An aspartate on one helix of the target, a DUF2624 domain-containing protein from Bacillaceae, takes hydrogen bonds from a stretch of a nanobody's CDR3 backbone. Beside it lies a mostly helical surface of aromatic and aliphatic side chains, with lysines among them. All structures and binding outcomes here are computed predictions, and none has been measured.

Target sequence: MNLYQQLVKQKLKTITPEELVAYSQDYGLPITVSQAKKILHLARTNDINVFDPQERKKWVRELAKITSPEIAKKANELFLKFVQKK

Starting nanobody, numbered sequentially along the chain: EVQLVESGGGLVQPGGSLRLSCAASGFFLMFYAMSWVRQAPGKGLEWIGRILVLGDTDYNPSLESLVTISRDNSKNTLYLQMNSLRAEDTATYYCARIALGQGRLPGLAGMDVWGQGTTVTVSS

In silico complex, binder last:
């Protein structure tokens, strides 16, 4: 696991629900603070490795339940773009 | 302490090129949208462009053909490449951090951390 992935994983552990909403606003993925709290709670209790394709696939399905299939699909596409930019 | 420090300014001849650097400390560039702004002597602030967290860039249409914004997350450094420089490009150049949630605001809006600037003089 490289330094970039370590920074992203650390950020996912420390990000606030309000910060997650702010990021989602920047990318046109409207979520509520309540949804953000659910997303972060689920991610942290399951210790999800977003860089593992199999774990991410499970995560996308859970994200779709909290938000919508459309938001989850777009979020996954944006995340893949983010990690490929390095 | 969150800080931005620009460097790479100086005297350049018309038609020349210059790359400016903006070193960030106290935060990681990879998590923020970033911008470049300039101010010519006696003029107001002019937005140059920005780079979003995902790497997409957006430029002032009047400058788009002359500038390129990039960053190196491993060095925590933002860059502005300028080409075909003219006398009217003489200015103090600033980098700025865009606050979370404000990356889609117009040009000069949403900037929460500014550097002190580096001066570029284009003169024959």
């Amino acid at each position: 696991m490289n330094l970039y992935q370590q920074l992203v994983k650390q950020k996912l552990k420390t990000i606030t629900p309000e910060e997650l909403v702010a990021y989602s606003q920047d990318y046109g993925l409207p979520i509520t603070v309540s949804q953000a709290k659910k997303i972060l709670h689920l991610a942290r209790t399951n210790d999800i490795n977003v860089f593992d394709p199999q774990e991410r696939k499970k995560w996308v399905r859970e994200l779709a339940k909290i938000t919508s299939p459309e938001i989850a699909k777009k979020a996954n596409e944006l995340f893949l773009k983010f990690v490929q930019k390095k | 302490e969150v800080q931005l420090v620009e460097s790479g300014g100086g005297l350049v001849q018309p038609g020349g090129s210059l790359r400016l650097s903006c070193a960030a400390s106290g935060f990681f560039l990879m998590f923020y949208a970033m911008s470049w702004v300039r101010q010519a002597p006696g003029k107001g602030l002019e937005w140059i462009g920005r780079i979003l967290v995902l790497g997409d860039t957006d430029y002032n249409p009047s400058l788009e053909s002359l500038v390129t914004i990039s960053r190196d997350n491993s060095k925590n450094t933002l860059y502005l490449q300028m080409n075909s420089l003219r006398a009217e490009d003489t200015a103090t150049y600033y980098c700025a951090r865009i606050a979370l949630g404000q990356g889609r605001l117009p040009g000069l809006a949403g900037m929460d951390v500014w550097g002190q600037g580096t001066t570029v003089t284009v003169s024959s």

Problem: In the starting design, the first parent, binder D56 in CDR2 forms a salt bridge with target K81. What does D56W do?

Solution: Predicted binding is weaker, so D56 stays. The tryptophan lies against target Y27 and L78, but that packing apparently cannot replace the charge pair.

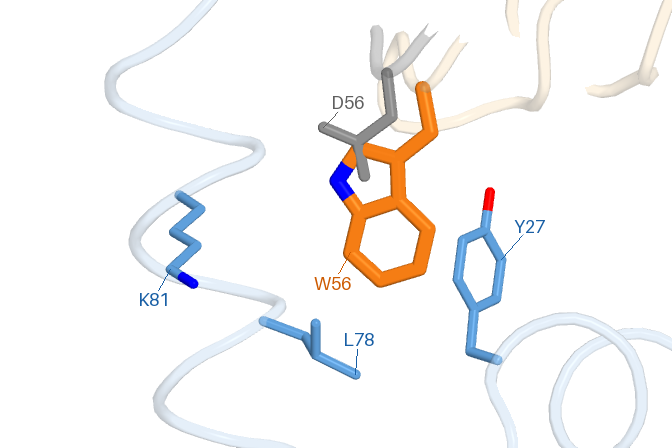
D56W with target Y27, L78 and K81, showing the old side chain in gray, the new one in orange and target residues in blue. In every panel, a dashed line is a polar contact in that particular model; the description keeps to bonds found in a majority of the models.

Problem: Binder L54 in CDR2 touches target Y27, L78, K81 and F82, and its backbone hydrogen-bonds to Y27. How does L54Y fare?

Solution: The candidate scores about level with the parent and is not kept. Tyrosine reaches the same residues without the hydrogen bond, while binder L52 gains contact with target Y27. These changes may cancel out.

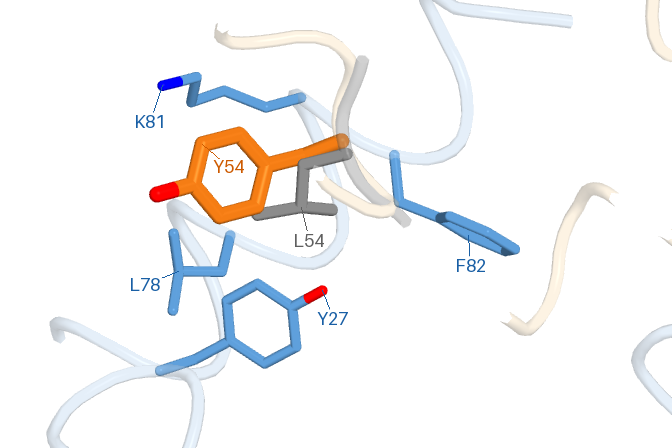
L54Y with target Y27, L78, K81 and F82.

Problem: The backbone of binder G101 in CDR3 hydrogen-bonds to the target's aspartate, D26. What follows from G101M?

Solution: It scores far below the parent, and the edit is dropped. No reliable bound arrangement emerges, so contacts cannot explain the loss.

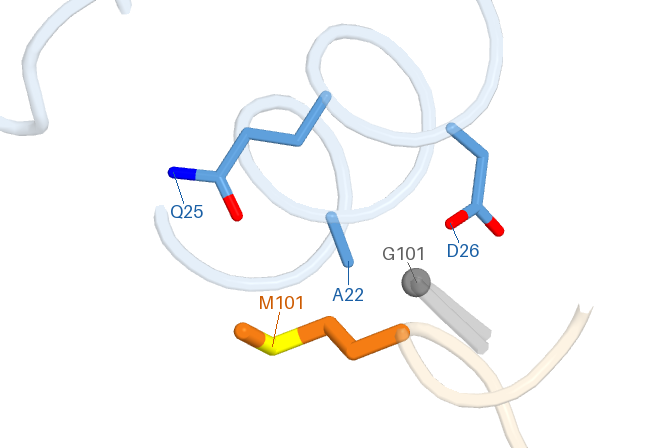
G101M with target A22, Q25 and D26.

Problem: What if the same glycine, bonded to target D26, takes a charged side chain through G101E?

Solution: Predicted affinity is lower, and glycine remains. The glutamate meets target A22, and binder positions 101 through 104 all lose their hydrogen bonds to D26. The side chain probably displaces the loop, and its charge may also repel the aspartate.

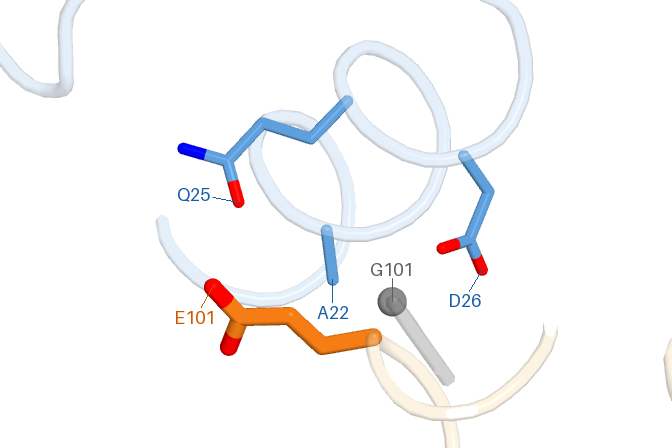
G101E with target A22, Q25 and D26.

Problem: Binder G103, further along CDR3, also bonds to target D26 through its backbone. What does G103L do?

Solution: The edit is predicted to strengthen binding, and this candidate becomes the parent. Leucine keeps the backbone bond and rests against target D26 and Y27. That added packing seems to outweigh losses elsewhere: binder L54 gives up its bond and packing with Y27, and binder R104 its bond to the D26 backbone.

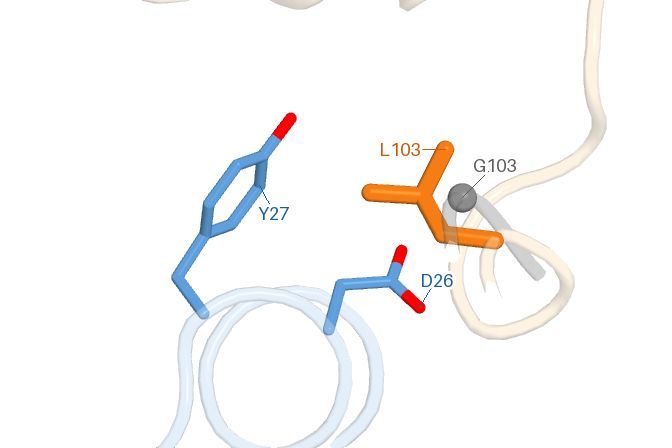
G103L with target D26 and Y27.

Problem: With L103 in place, binder G101 still bonds to target D26. How does G101L compare?

Solution: Predicted binding is much weaker, so the parent stands. This leucine keeps its own backbone bond and touches target A22 and Q25, but binder Q102 and L103 lose their bonds to D26. Making room for it likely shifts the neighbouring backbone.

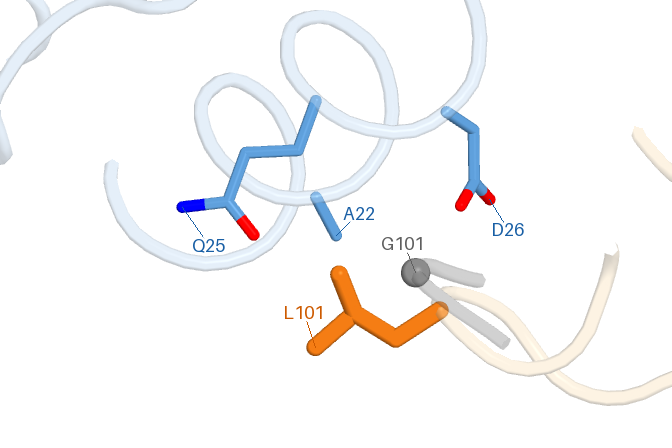
G101L with target A22, Q25 and D26.

Problem: Binder V53 in CDR2 contacts target Y27 and F82, with a backbone hydrogen bond to Y27. What comes of V53I?

Solution: The candidate is superior by the score and becomes the parent. Isoleucine retains those interactions and also reaches target Y23, while binder L52 meets Y27. The extra carbon plausibly fills space among the aromatic rings.

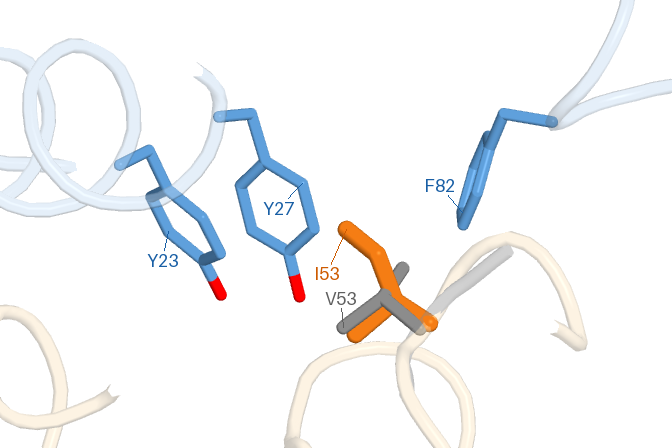
V53I with target Y23, Y27 and F82.

Problem: Binder L103 lies against target D26 and Y27, its backbone bonded to D26. What is the effect of L103R?

Solution: It scores below the parent and is set aside. Arginine touches both residues, but the hydrogen bond now goes to the backbone of D26, and no salt bridge appears. Binder L54 replaces L52 against target Y27, and binder N73 loses contact with target K86. A nonpolar side chain may suit this spot better, despite the nearby acid.

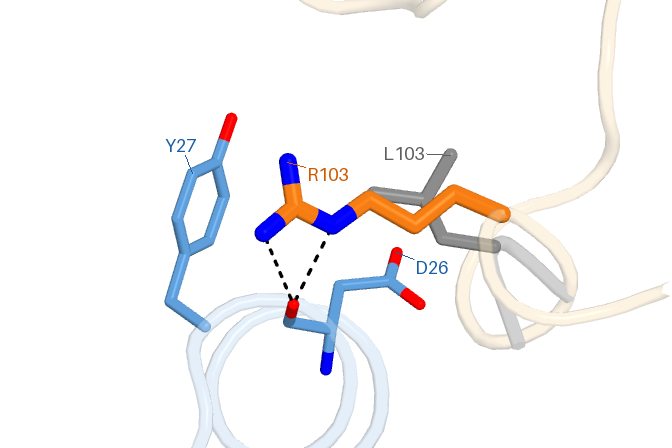
L103R with target D26 and Y27.

Problem: How does L103I, which moves the branch point of that leucine beside target D26 and Y27, compare?

Solution: Predicted affinity is essentially unchanged, and L103 stays. Isoleucine preserves the packing and the backbone bond, suggesting that either aliphatic shape fits.

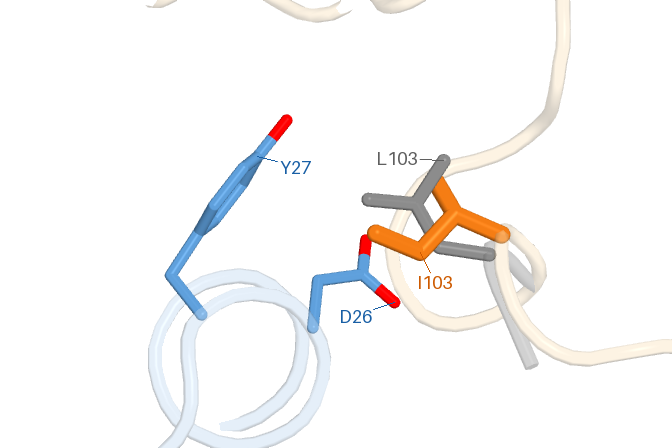
L103I with target D26 and Y27.

Problem: Binder Q102 in CDR3 makes a backbone hydrogen bond to target D26. What happens with Q102A?

Solution: The candidate and the parent score about alike, so Q102 is retained. Alanine makes the same bond, which implies that the glutamine side chain contributes little.

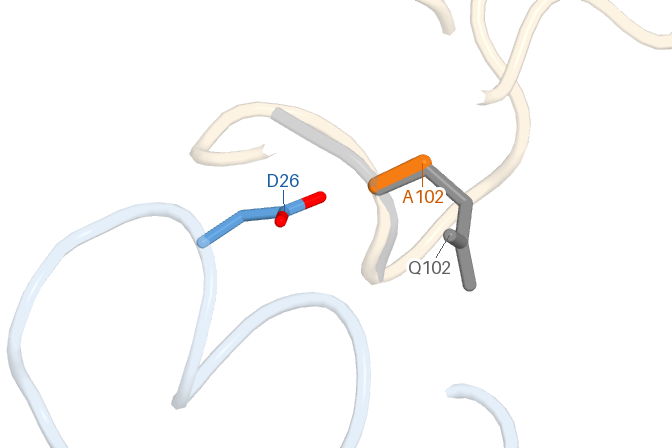
Q102A with target D26.

Problem: In the current parent, binder L54 touches target K81 and F82. What does L54F do?

Solution: Predicted binding is about the same, and the edit is not carried forward. Phenylalanine adds contact with target Y27 and L78. As with tyrosine, the ring seems to fit without offering an advantage over leucine.

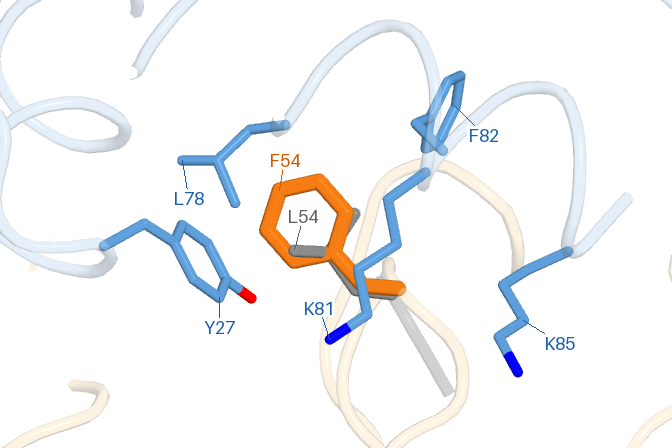
L54F with target Y27, L78, K81, F82 and K85.

Problem: G101A adds a methyl group to the binder glycine that bonds to target D26. How does it fare?

Solution: This candidate is inferior by the score, and G101 stays. The loop's hydrogen bonds survive, and the methyl touches target A22. Even this small group may crowd the helix, or the loop may need a backbone shape that glycine adopts more easily.

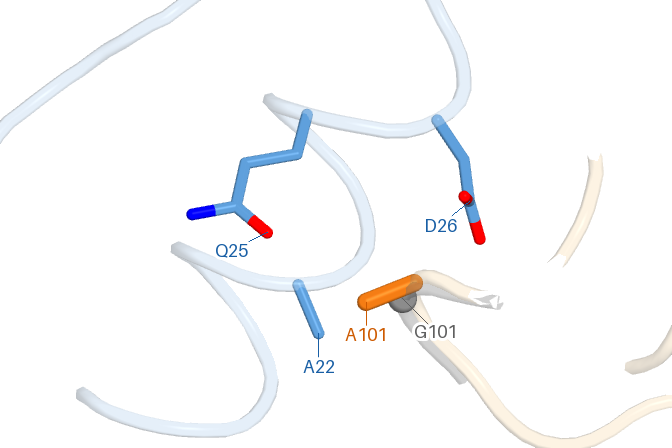
G101A with target A22, Q25 and D26.

Problem: Binder F31 in CDR1 sits among target L7, V8, K11 and F82, with its backbone bonded to Y23. What follows from F31I?

Solution: Predicted affinity is far lower, so the parent keeps F31. Isoleucine holds only the K11 contact and the backbone bond. Binder I53 also parts from target Y23 and F82, and binder N73 loses a hydrogen bond to the backbone of target K86. The ring probably fills a hydrophobic hollow and helps seat CDR2 beside it.

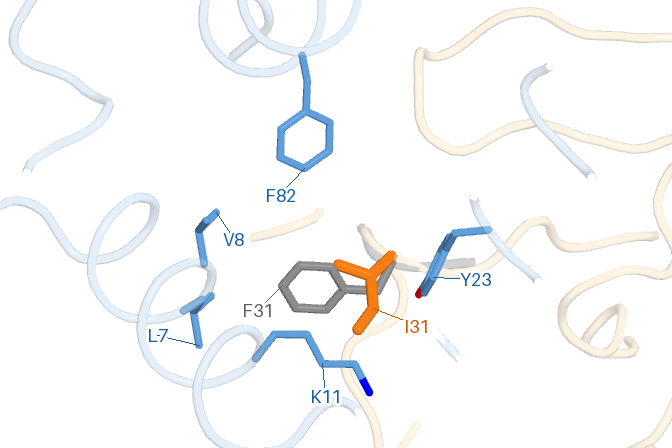
F31I with target L7, V8, K11, Y23 and F82.

Problem: Binder L100 in CDR3 rests on target E19 and Y23. What does L100W do?

Solution: The edit is predicted to weaken binding greatly and is dropped. Tryptophan keeps those contacts and extends to target K11 and I15, while binder L52 leaves target Y27. The contacts alone do not explain so large a loss, though the bulky ring may disturb the fit.

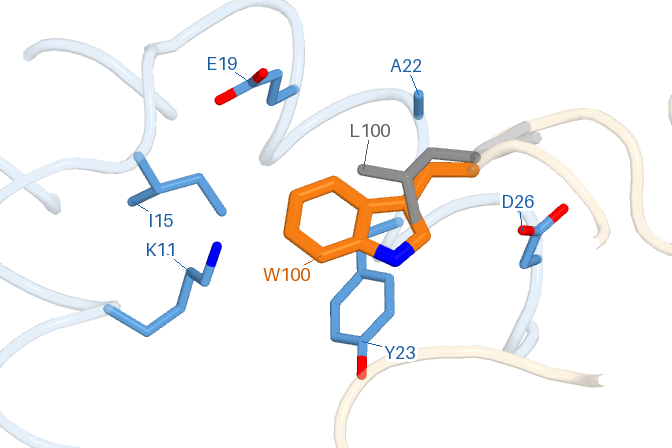
L100W with target K11, I15, E19, A22, Y23 and D26.

Problem: Binder G101 bonds to target D26 in a parent that now carries I53 and L103. How does G101E fare in this setting?

Solution: It scores far below the parent, which again keeps glycine. Glutamate touches target A22 and holds its own backbone bond this time, but binder Q102 and L103 lose theirs to D26. Poor tolerance of any side chain here would account for all the edits tried at 101.

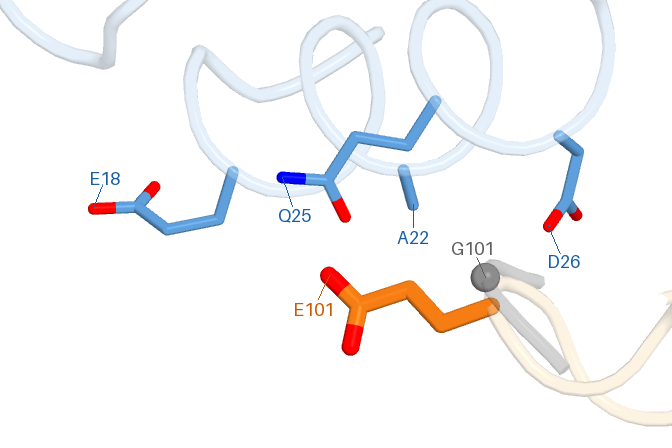
G101E with target E18, A22, Q25 and D26.

Problem: Binder L52 in CDR2 touches target Y27. What is the effect of L52D?

Solution: Predicted binding is stronger, and the edit is kept. Aspartate still touches Y27, and binder L54 regains contact with that ring. The smaller, polar residue may let CDR2 settle more closely, although the contacts leave the cause uncertain.

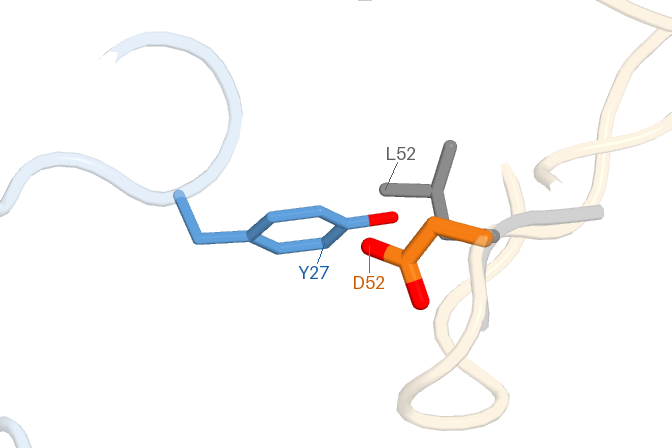
L52D with target Y27.

The best design overall combines L52D, V53I and G103L. It scores far above the starting design, and its interface is predicted with confidence.

Final sequence: EVQLVESGGGLVQPGGSLRLSCAASGFFLMFYAMSWVRQAPGKGLEWIGRIDILGDTDYNPSLESLVTISRDNSKNTLYLQMNSLRAEDTATYYCARIALGQLRLPGLAGMDVWGQGTTVTVSS

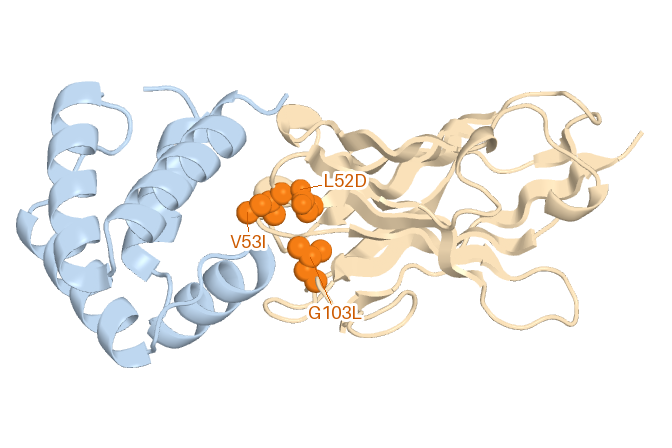
The final complex, with the target in pale blue, the binder in pale orange and the side chains from L52D, V53I and G103L as orange spheres.

The predictions favor a binder that presents its CDR3 backbone to target D26 and covers the neighbouring aromatic surface with well-fitted nonpolar side chains. In CDR3, that means leucine at 100, glycine at 101 next to target A22, and leucine or isoleucine at 103 against target D26 and Y27. Position 102 accepts glutamine or alanine.

In CDR1, the predictions favor phenylalanine at 31, reaching target L7, V8, K11 and F82. Binder F28 and M30 pack nearby but are untested. In CDR2, they favor aspartate at 52, isoleucine at 53 among target Y23, Y27 and F82, and aspartate at 56 paired with target K81. Leucine and the aromatic residues tried serve about equally at 54.

The changes to avoid in the binder are a side chain at 101, loss of the ring at 31, tryptophan at 56 or 100, and arginine at 103. Touching more of the target does not by itself raise predicted affinity, so added bulk is best placed where the surface appears to have room.